# Nanobody variants against a Saccharomycetaceae Sm domain-containing protein

Target, an Sm domain-containing protein: MMENAVCLKLNDFIGCTLYVSLEKERSLQGTLVAIDAQCNLLLDHVYERTIIPTTTGNKKNDRSLGLVSVPKSSIKSIELKKARLNELTRLKQELLNDIV

Starting nanobody: QVQLVESGGGLVQAGGSLRLSCAASGSVPSFDIMGWYRQAPGKQRELVAAIIENAFANYADSVKGRFTISRGNAKNTVYLQMNSLSVEDTAVYYCAAQEEGDYIYIFVNGDWDYWGQGTQVTVSS

In the starting model, the binder's CDR3 ran along the target strand from Lys76 to Lys81, making backbone hydrogen bonds to target Ile78, Leu80 and the adjoining Lys82. CDR2 lay against the target's N-terminal loop and helical residues including Phe13, Leu85 and Thr89. Binder Asp32 and Glu53 both formed salt bridges with target Lys82.

Numbering is sequential along each chain and follows no antibody scheme. All structures and binding effects described here were computed, not measured.

## D102Q and Y105I

In CDR3, Asp102 made a backbone hydrogen bond with target Lys82, and Tyr105 rested on target Ser77 and Glu79. Under these mutations, predicted affinity went down, and the starting design remained the incumbent. No reliable pose emerged. Isoleucine may have covered the strand less well than a flat ring, though either mutation could have been responsible.

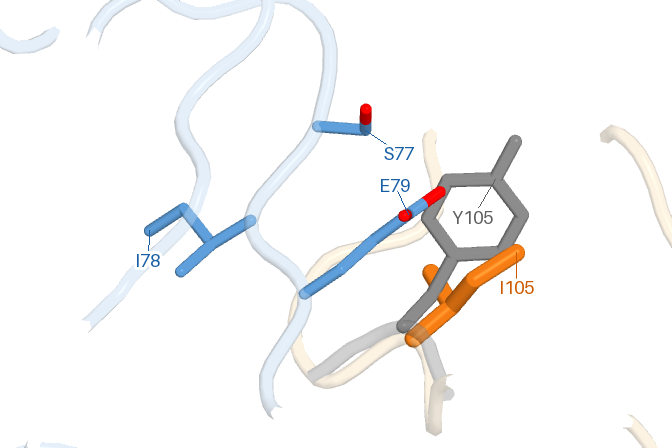
Y105I is shown with the old side chain gray, the new one orange, and target Ser77, Ile78 and Glu79 blue. Dashes in these pictures mark polar contacts in a single prediction; some don't hold up in repeat predictions, and the text doesn't count them.

## E100H and V108E

Binder Glu100 had no steady partner, while Val108, further along CDR3, touched target Ser77. What the pair did to modelled binding was weaken it greatly. The binder could not be placed with confidence, so no new contacts were available to explain the loss.

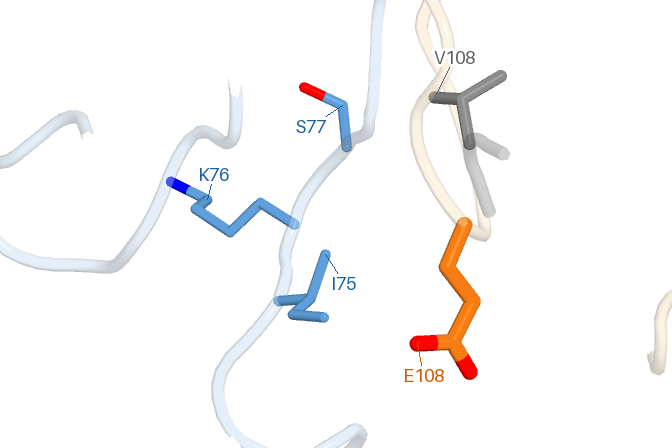
V108E, laid onto the earlier design's pose, is shown beside target Ile75, Lys76 and Ser77.

## E100D and Y105I

This design shortened the binder's unengaged Glu100 and again took the Tyr105 ring off target Ser77 and Glu79. The combination was predicted to disfavor complex formation. Its pose was uncertain. Because aspartate kept the charge at position 100, the missing ring seemed the likelier cause, although it was not isolated.

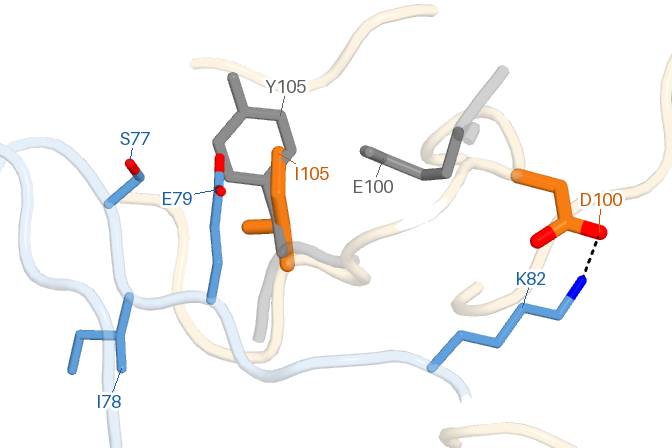
Y105I and E100D are shown with target Ser77, Glu79 and Lys82.

## I104W and Y105I

Binder Ile104 bonded to the backbone of target Leu80 and nestled against Lys82 and Leu85, while binder Tyr105 covered target Ser77 and Glu79. When the binder took on both mutations, its predicted engagement was severely impaired. No dependable complex resulted. Tryptophan may have been too bulky for the junction of strand and helix, compounding any cost of losing the tyrosine.

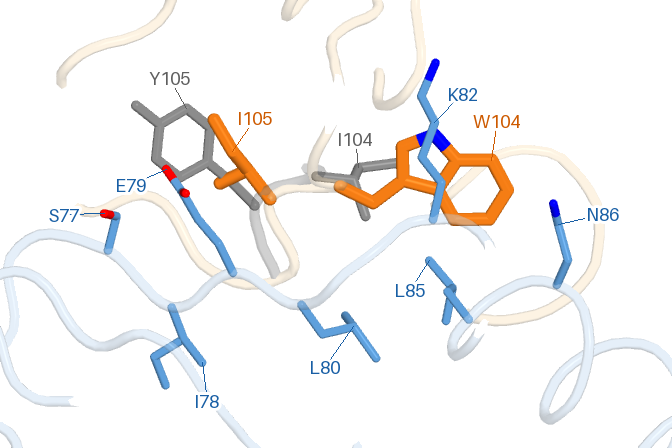
I104W and Y105I appear alongside target Ser77 to Leu80, Lys82 and Leu85.

## I51W and A55H

In CDR2, Ile51 touched target Val6, and Ala55 paired with the backbone of target Cys7 and Leu8 while contacting Leu8 and Thr89. Given these larger residues, the binder was predicted to bind about as well, and the incumbent stayed.

The pose shifted. Binder Trp51 grazed target Met2, while His55 bonded to the backbone of target Ala5, lay against Leu85 and Asn86, and hydrogen-bonded to Asn86 and Thr89. CDR3 gained contacts with target Leu80 and Lys76, but binder Glu53 lost its salt bridge and Phe56 left target Leu8 and Lys9. Gains and losses apparently cancelled.

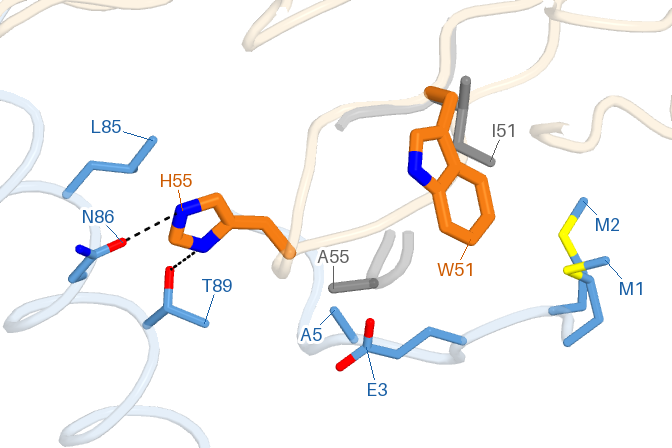
A55H and I51W are shown near target Met2, Ala5, Leu85, Asn86 and Thr89, with the old binder laid onto the new pose.

## N54H

Asn54 of CDR2 sat against Asn4 in the target's N-terminal loop. Under N54H, computed affinity fell. The pose moved, histidine only brushed target Ala5, Val6 and Cys7, and binder Ala57 lost target Val6. The ring probably suited this loop less well than the smaller amide.

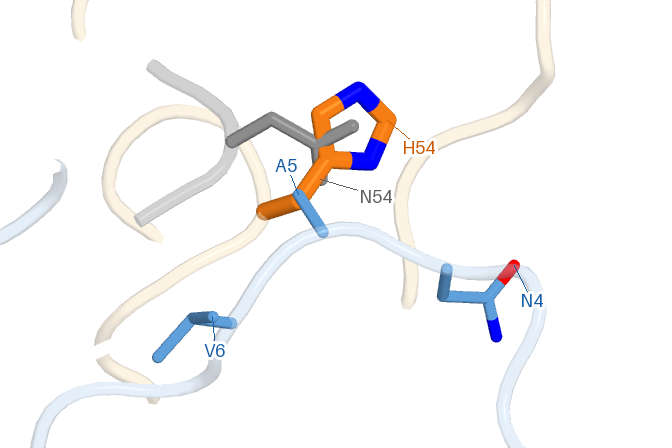
N54H is shown beside target Asn4, Ala5 and Val6.

## D102Y and I106E

Binder Asp102 bonded to the backbone of target Lys82. Binder Ile106 did likewise with target Ile78, its side chain meeting Phe13 and Ile78. The predicted effect of replacing both was much weaker binding. The pose was unresolved, but placing a carboxylate against two hydrophobic residues plausibly carried a heavy desolvation cost. A contribution from D102Y could not be excluded.

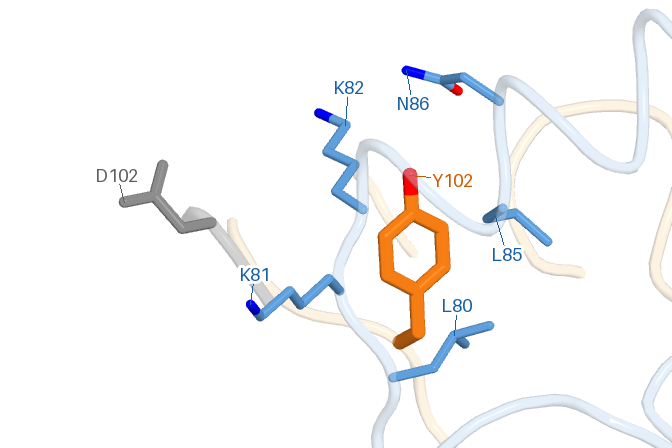
D102Y, laid onto the earlier design's pose, appears with target Leu80, Lys81, Lys82 and Leu85.

## D32E and A55F

Asp32 of CDR1 formed a salt bridge with target Lys82, and binder Ala55 sat by target Cys7, Leu8 and Thr89. Together, the mutations were predicted to disfavor complex formation strongly. No trustworthy pose was obtained. The longer acid may have misaligned the salt bridge, or the phenyl ring may have crowded the site without offering histidine's hydrogen bonds.

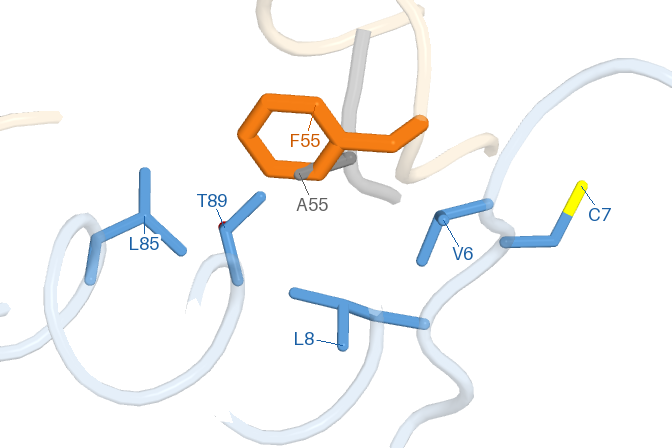
A55F is shown among target Cys7, Leu8, Leu85 and Thr89.

## I51V and F107Y

Binder Ile51 contacted target Val6, while Phe107 in CDR3 spanned target Ile75 to Ile78 and bonded to the Ile78 backbone. With both mutations, modelled engagement was preserved, and neither was carried forward. Tyrosine reproduced the phenylalanine's contacts. Binder positions 51 and 57 lost target Val6, while binder Ile104 gained target Leu80, suggesting that the Val6 contacts were replaceable.

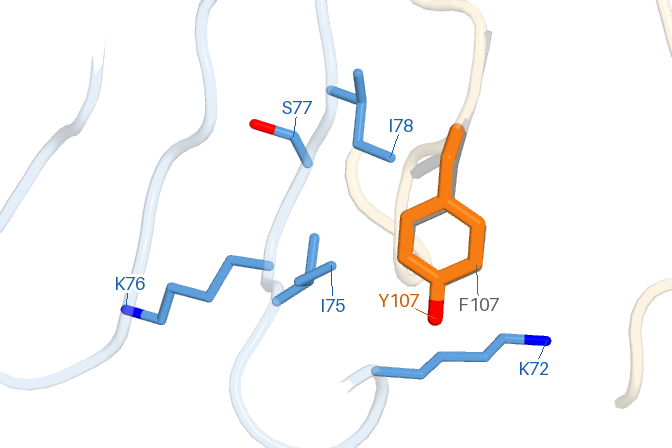
F107Y is shown with target Lys72 and Ile75 to Ile78.

## A55L and V108D

Binder Ala55 lay by target Cys7, Leu8 and Thr89, and binder Val108 by target Ser77. Given this pair, the binder was expected to bind worse. Its placement was uncertain. The result echoed the earlier design with an acid at position 108, although leucine might also have fitted poorly at 55.

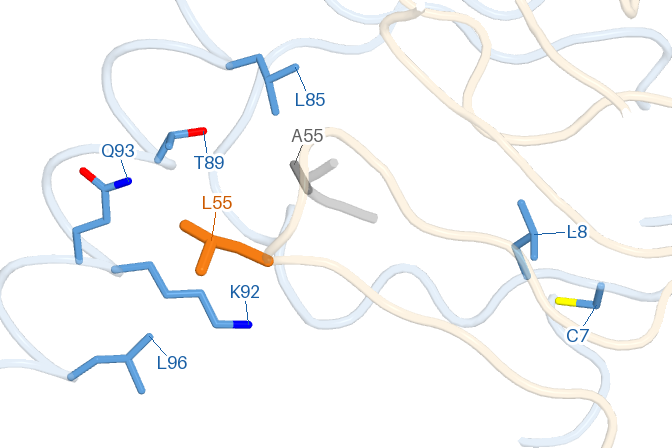
A55L appears with target Cys7, Leu8, Leu85 and Thr89.

## D32Q

Binder Asp32 leaned against target Lys82 and paired with its charge. Under D32Q alone, predicted affinity dropped sharply. No reliable pose remained. Glutamine is both neutral and longer, and since the design containing glutamate also fared badly, this position probably needed a short reach as well as a negative charge.

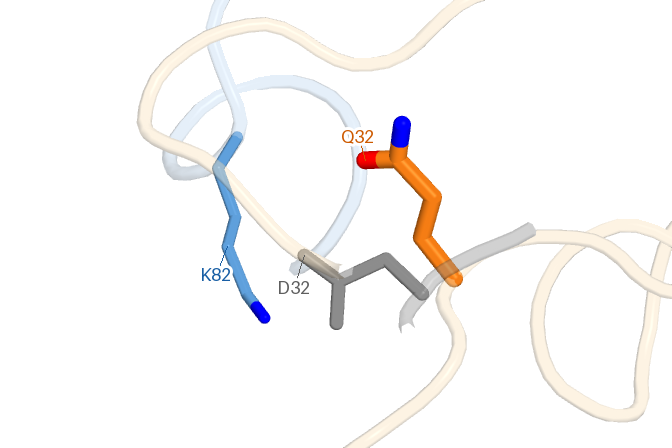
D32Q is shown next to target Lys82.

## A55V and Q98E

Binder Ala55 bonded to the backbone of target Cys7 and Leu8 and touched Leu8 and Thr89, whereas Gln98 in CDR3 had no lasting contact. What these mutations did to predicted binding was strengthen it, and this design became the incumbent.

Val55 retained the alanine's interactions and added packing against target Cys7 and Leu85. Its compact, branched side chain plausibly filled space between the target's loop and helix without disturbing the backbone pairing. Binder Glu98 found no steady partner, but an indirect contribution remained possible.

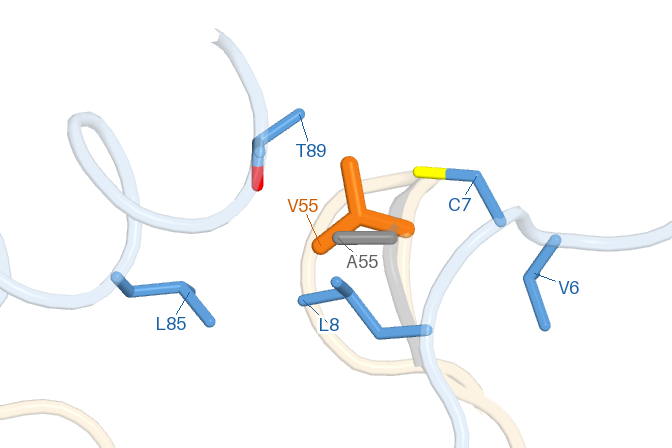
A55V is shown among target Cys7, Leu8, Leu85 and Thr89.

## I52V

Ile52 of CDR2 made only glancing contact with target Leu85. Trimming it to valine was predicted to favor complex formation, and the mutation joined the incumbent. Valine touched Leu85 just as lightly, so the contacts did not explain the gain. The smaller residue may have let CDR2 settle more comfortably.

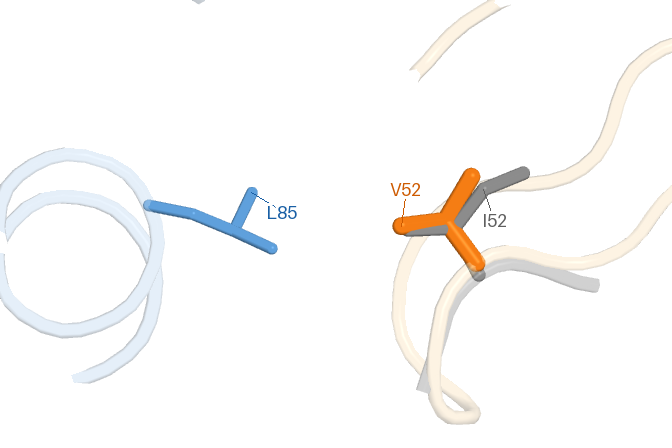
I52V is shown near target Leu85.

## F107Y and V108K

Binder Phe107 lay across target Ile75 to Ile78, and binder Val108 met target Ser77. When the binder took on this pair, its computed engagement was enhanced, and both mutations were carried forward.

Tyr107 and Lys108 kept the same partners, including the backbone bond to target Ile78, leaving no obvious structural explanation. F107Y had earlier appeared in a neutral design, and both designs with acids at 108 had lost ground. That hinted at a preference for positive charge there, though lysine was not tested alone.

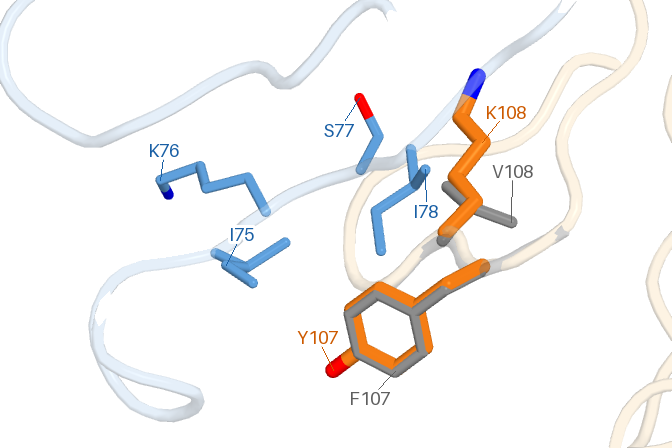
F107Y and V108K appear beside target Ile75 to Ile78.

## S30N and F31L

Neither Ser30 nor Phe31 of CDR1 steadily touched the target. Given these mutations, the binder was predicted to bind much as before, and the incumbent stood. The new residues also stayed off the interface, which probably explained the tolerance. Binder Glu53 formed a salt bridge to target Lys82, by then absent from the incumbent, without evident benefit.

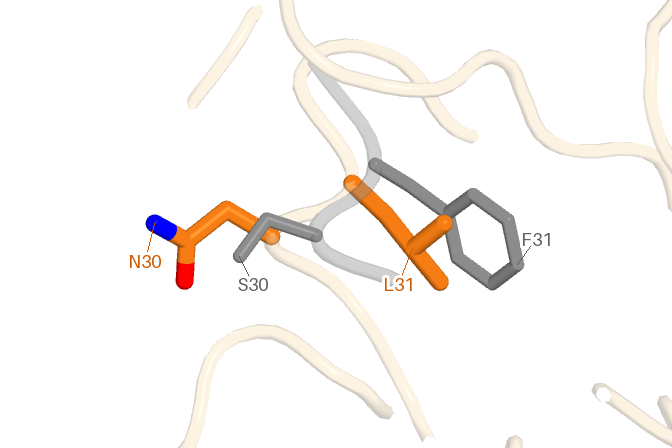
S30N and F31L are shown with no target residue close enough to draw.

## D102E and Y105R

Binder Asp102 held the backbone of target Lys82, and binder Tyr105 covered target Ser77 and Glu79. Under these mutations, modelled affinity fell steeply. Glu102 kept the backbone bond, and binder Ile104 gained target Leu80. Arg105 lay against target Glu79 and formed a salt bridge with it, but lost Ser77. The new ion pair may have been a poor substitute for aromatic packing, though D102E could have shared the cost.

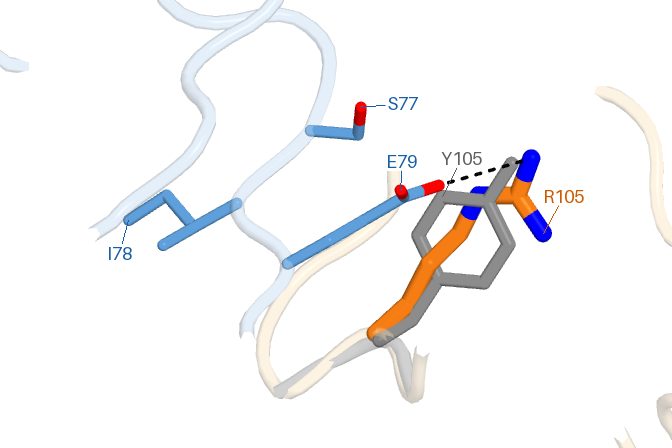
Y105R is shown with target Ser77, Ile78 and Glu79.

## I104V and W112Y

Binder Ile104 bonded to target Leu80 and contacted Lys82 and Leu85, while Trp112 in CDR3 had no steady partner. The mutations left predicted binding about as it was and were not kept. Val104 retained the backbone bond and target Leu85, trading contact with Lys82 for Leu80. Target Lys82 also lost packing from binder Asp32 but gained a salt bridge from Glu53. A smaller branched residue thus seemed acceptable at 104.

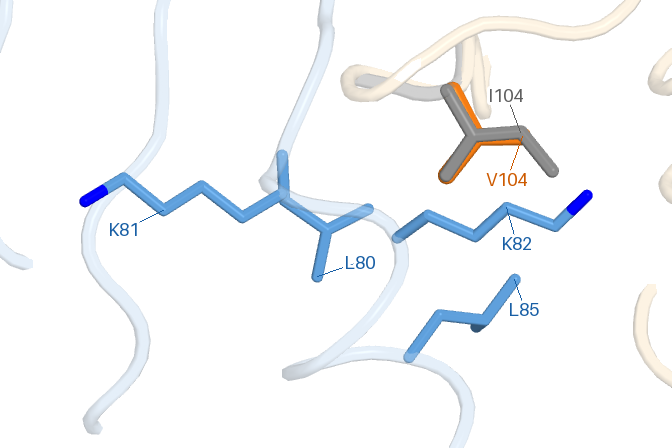
I104V appears with target Leu80, Lys81, Lys82 and Leu85.

## G101W and Y103W

In CDR3, Gly101 skimmed target Lys82, and Tyr103 rested on target Tyr19 and Lys81. The two tryptophans were predicted to disfavor complex formation heavily. Trp101 still scarcely reached Lys82, while Trp103 added target Glu79 and Leu80. Binder Ile106 gained target Leu80, and binder Asp32 lost its packing against Lys82. These contacts did not account for so large a loss. Replacing a flexible glycine or adding so much bulk may have strained the loop.

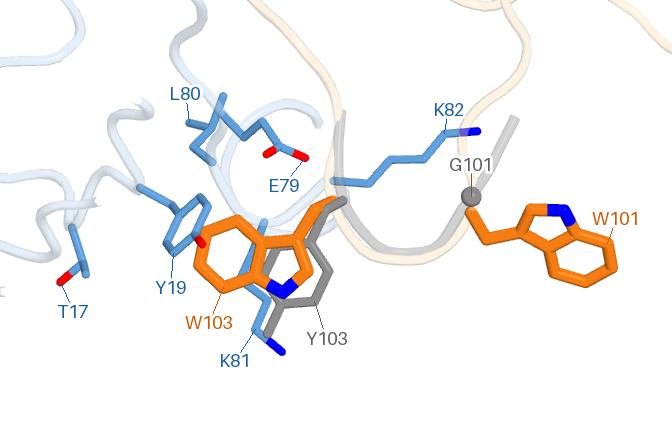
Y103W and G101W are shown with target Tyr19 and Glu79 to Lys82.

## N54F

In the incumbent, binder Asn54 lightly touched target Asn4, Ala5 and Val6. When the binder took on N54F, its predicted engagement was impaired. Phenylalanine settled against target Asn4, while binder Glu53 exchanged contact with target Leu85 for a salt bridge to Lys82. As with histidine, a ring here probably disturbed the seating of neighboring CDR2 residues.

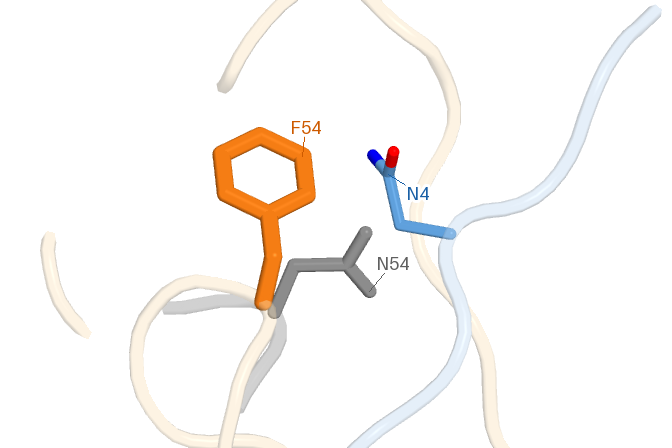
N54F is shown beside target Asn4.

## I52V, A55V, Q98E, F107Y and V108K together

The best design carried these five mutations and was predicted to bind far better than the start.

Its sequence: QVQLVESGGGLVQAGGSLRLSCAASGSVPSFDIMGWYRQAPGKQRELVAAIVENVFANYADSVKGRFTISRGNAKNTVYLQMNSLSVEDTAVYYCAAEEEGDYIYIYKNGDWDYWGQGTQVTVSS

Its confidently modelled interface retained the CDR3 strand pairing. It also included a backbone bond from binder Asn109 to target Lys76, and salt bridges from binder Asp61 and Glu100 to target Lys72 and Lys82, respectively.

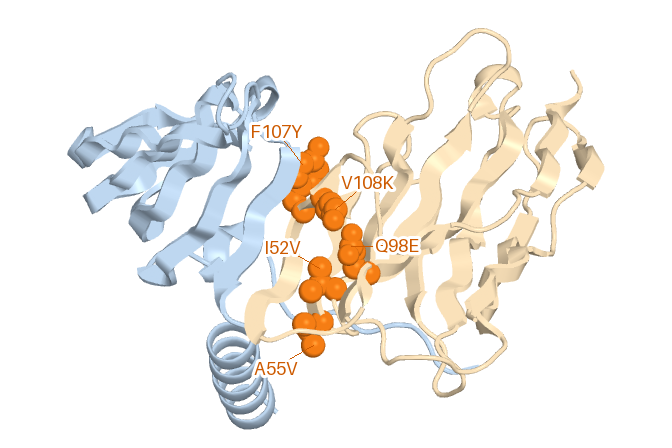
The whole final complex is shown with the target pale blue, the binder pale orange, and side chains that differ from the start as orange spheres.

## What the target wanted from a binder

The predictions favored a CDR3 whose backbone paired with the target from Lys76 to Lys82. Along it, the best design had aromatic residues at binder positions 103, 105 and 107, branched hydrophobic residues at 104 and 106, and lysine at 108. In CDR1, they favored aspartate at 32, facing target Lys82. In CDR2, they favored valine at 52, asparagine at 54 and a compact valine at 55 between target Leu8 and Leu85. Binder Phe56 covered target Leu8, Lys9, Leu10 and Phe13 but was never varied.

Single mutations argued against glutamine at binder position 32 and rings at 54. Paired mutations argued, less conclusively, against replacing Asp102 or Tyr105, acids at 106 or 108, leucine or phenylalanine at 55, and tryptophan at 101, 103 or 104. Extra contacts or salt bridges did not reliably improve predicted binding, and every mutation carried forward belonged to a design that preserved the backbone pairing of both CDR2 and CDR3.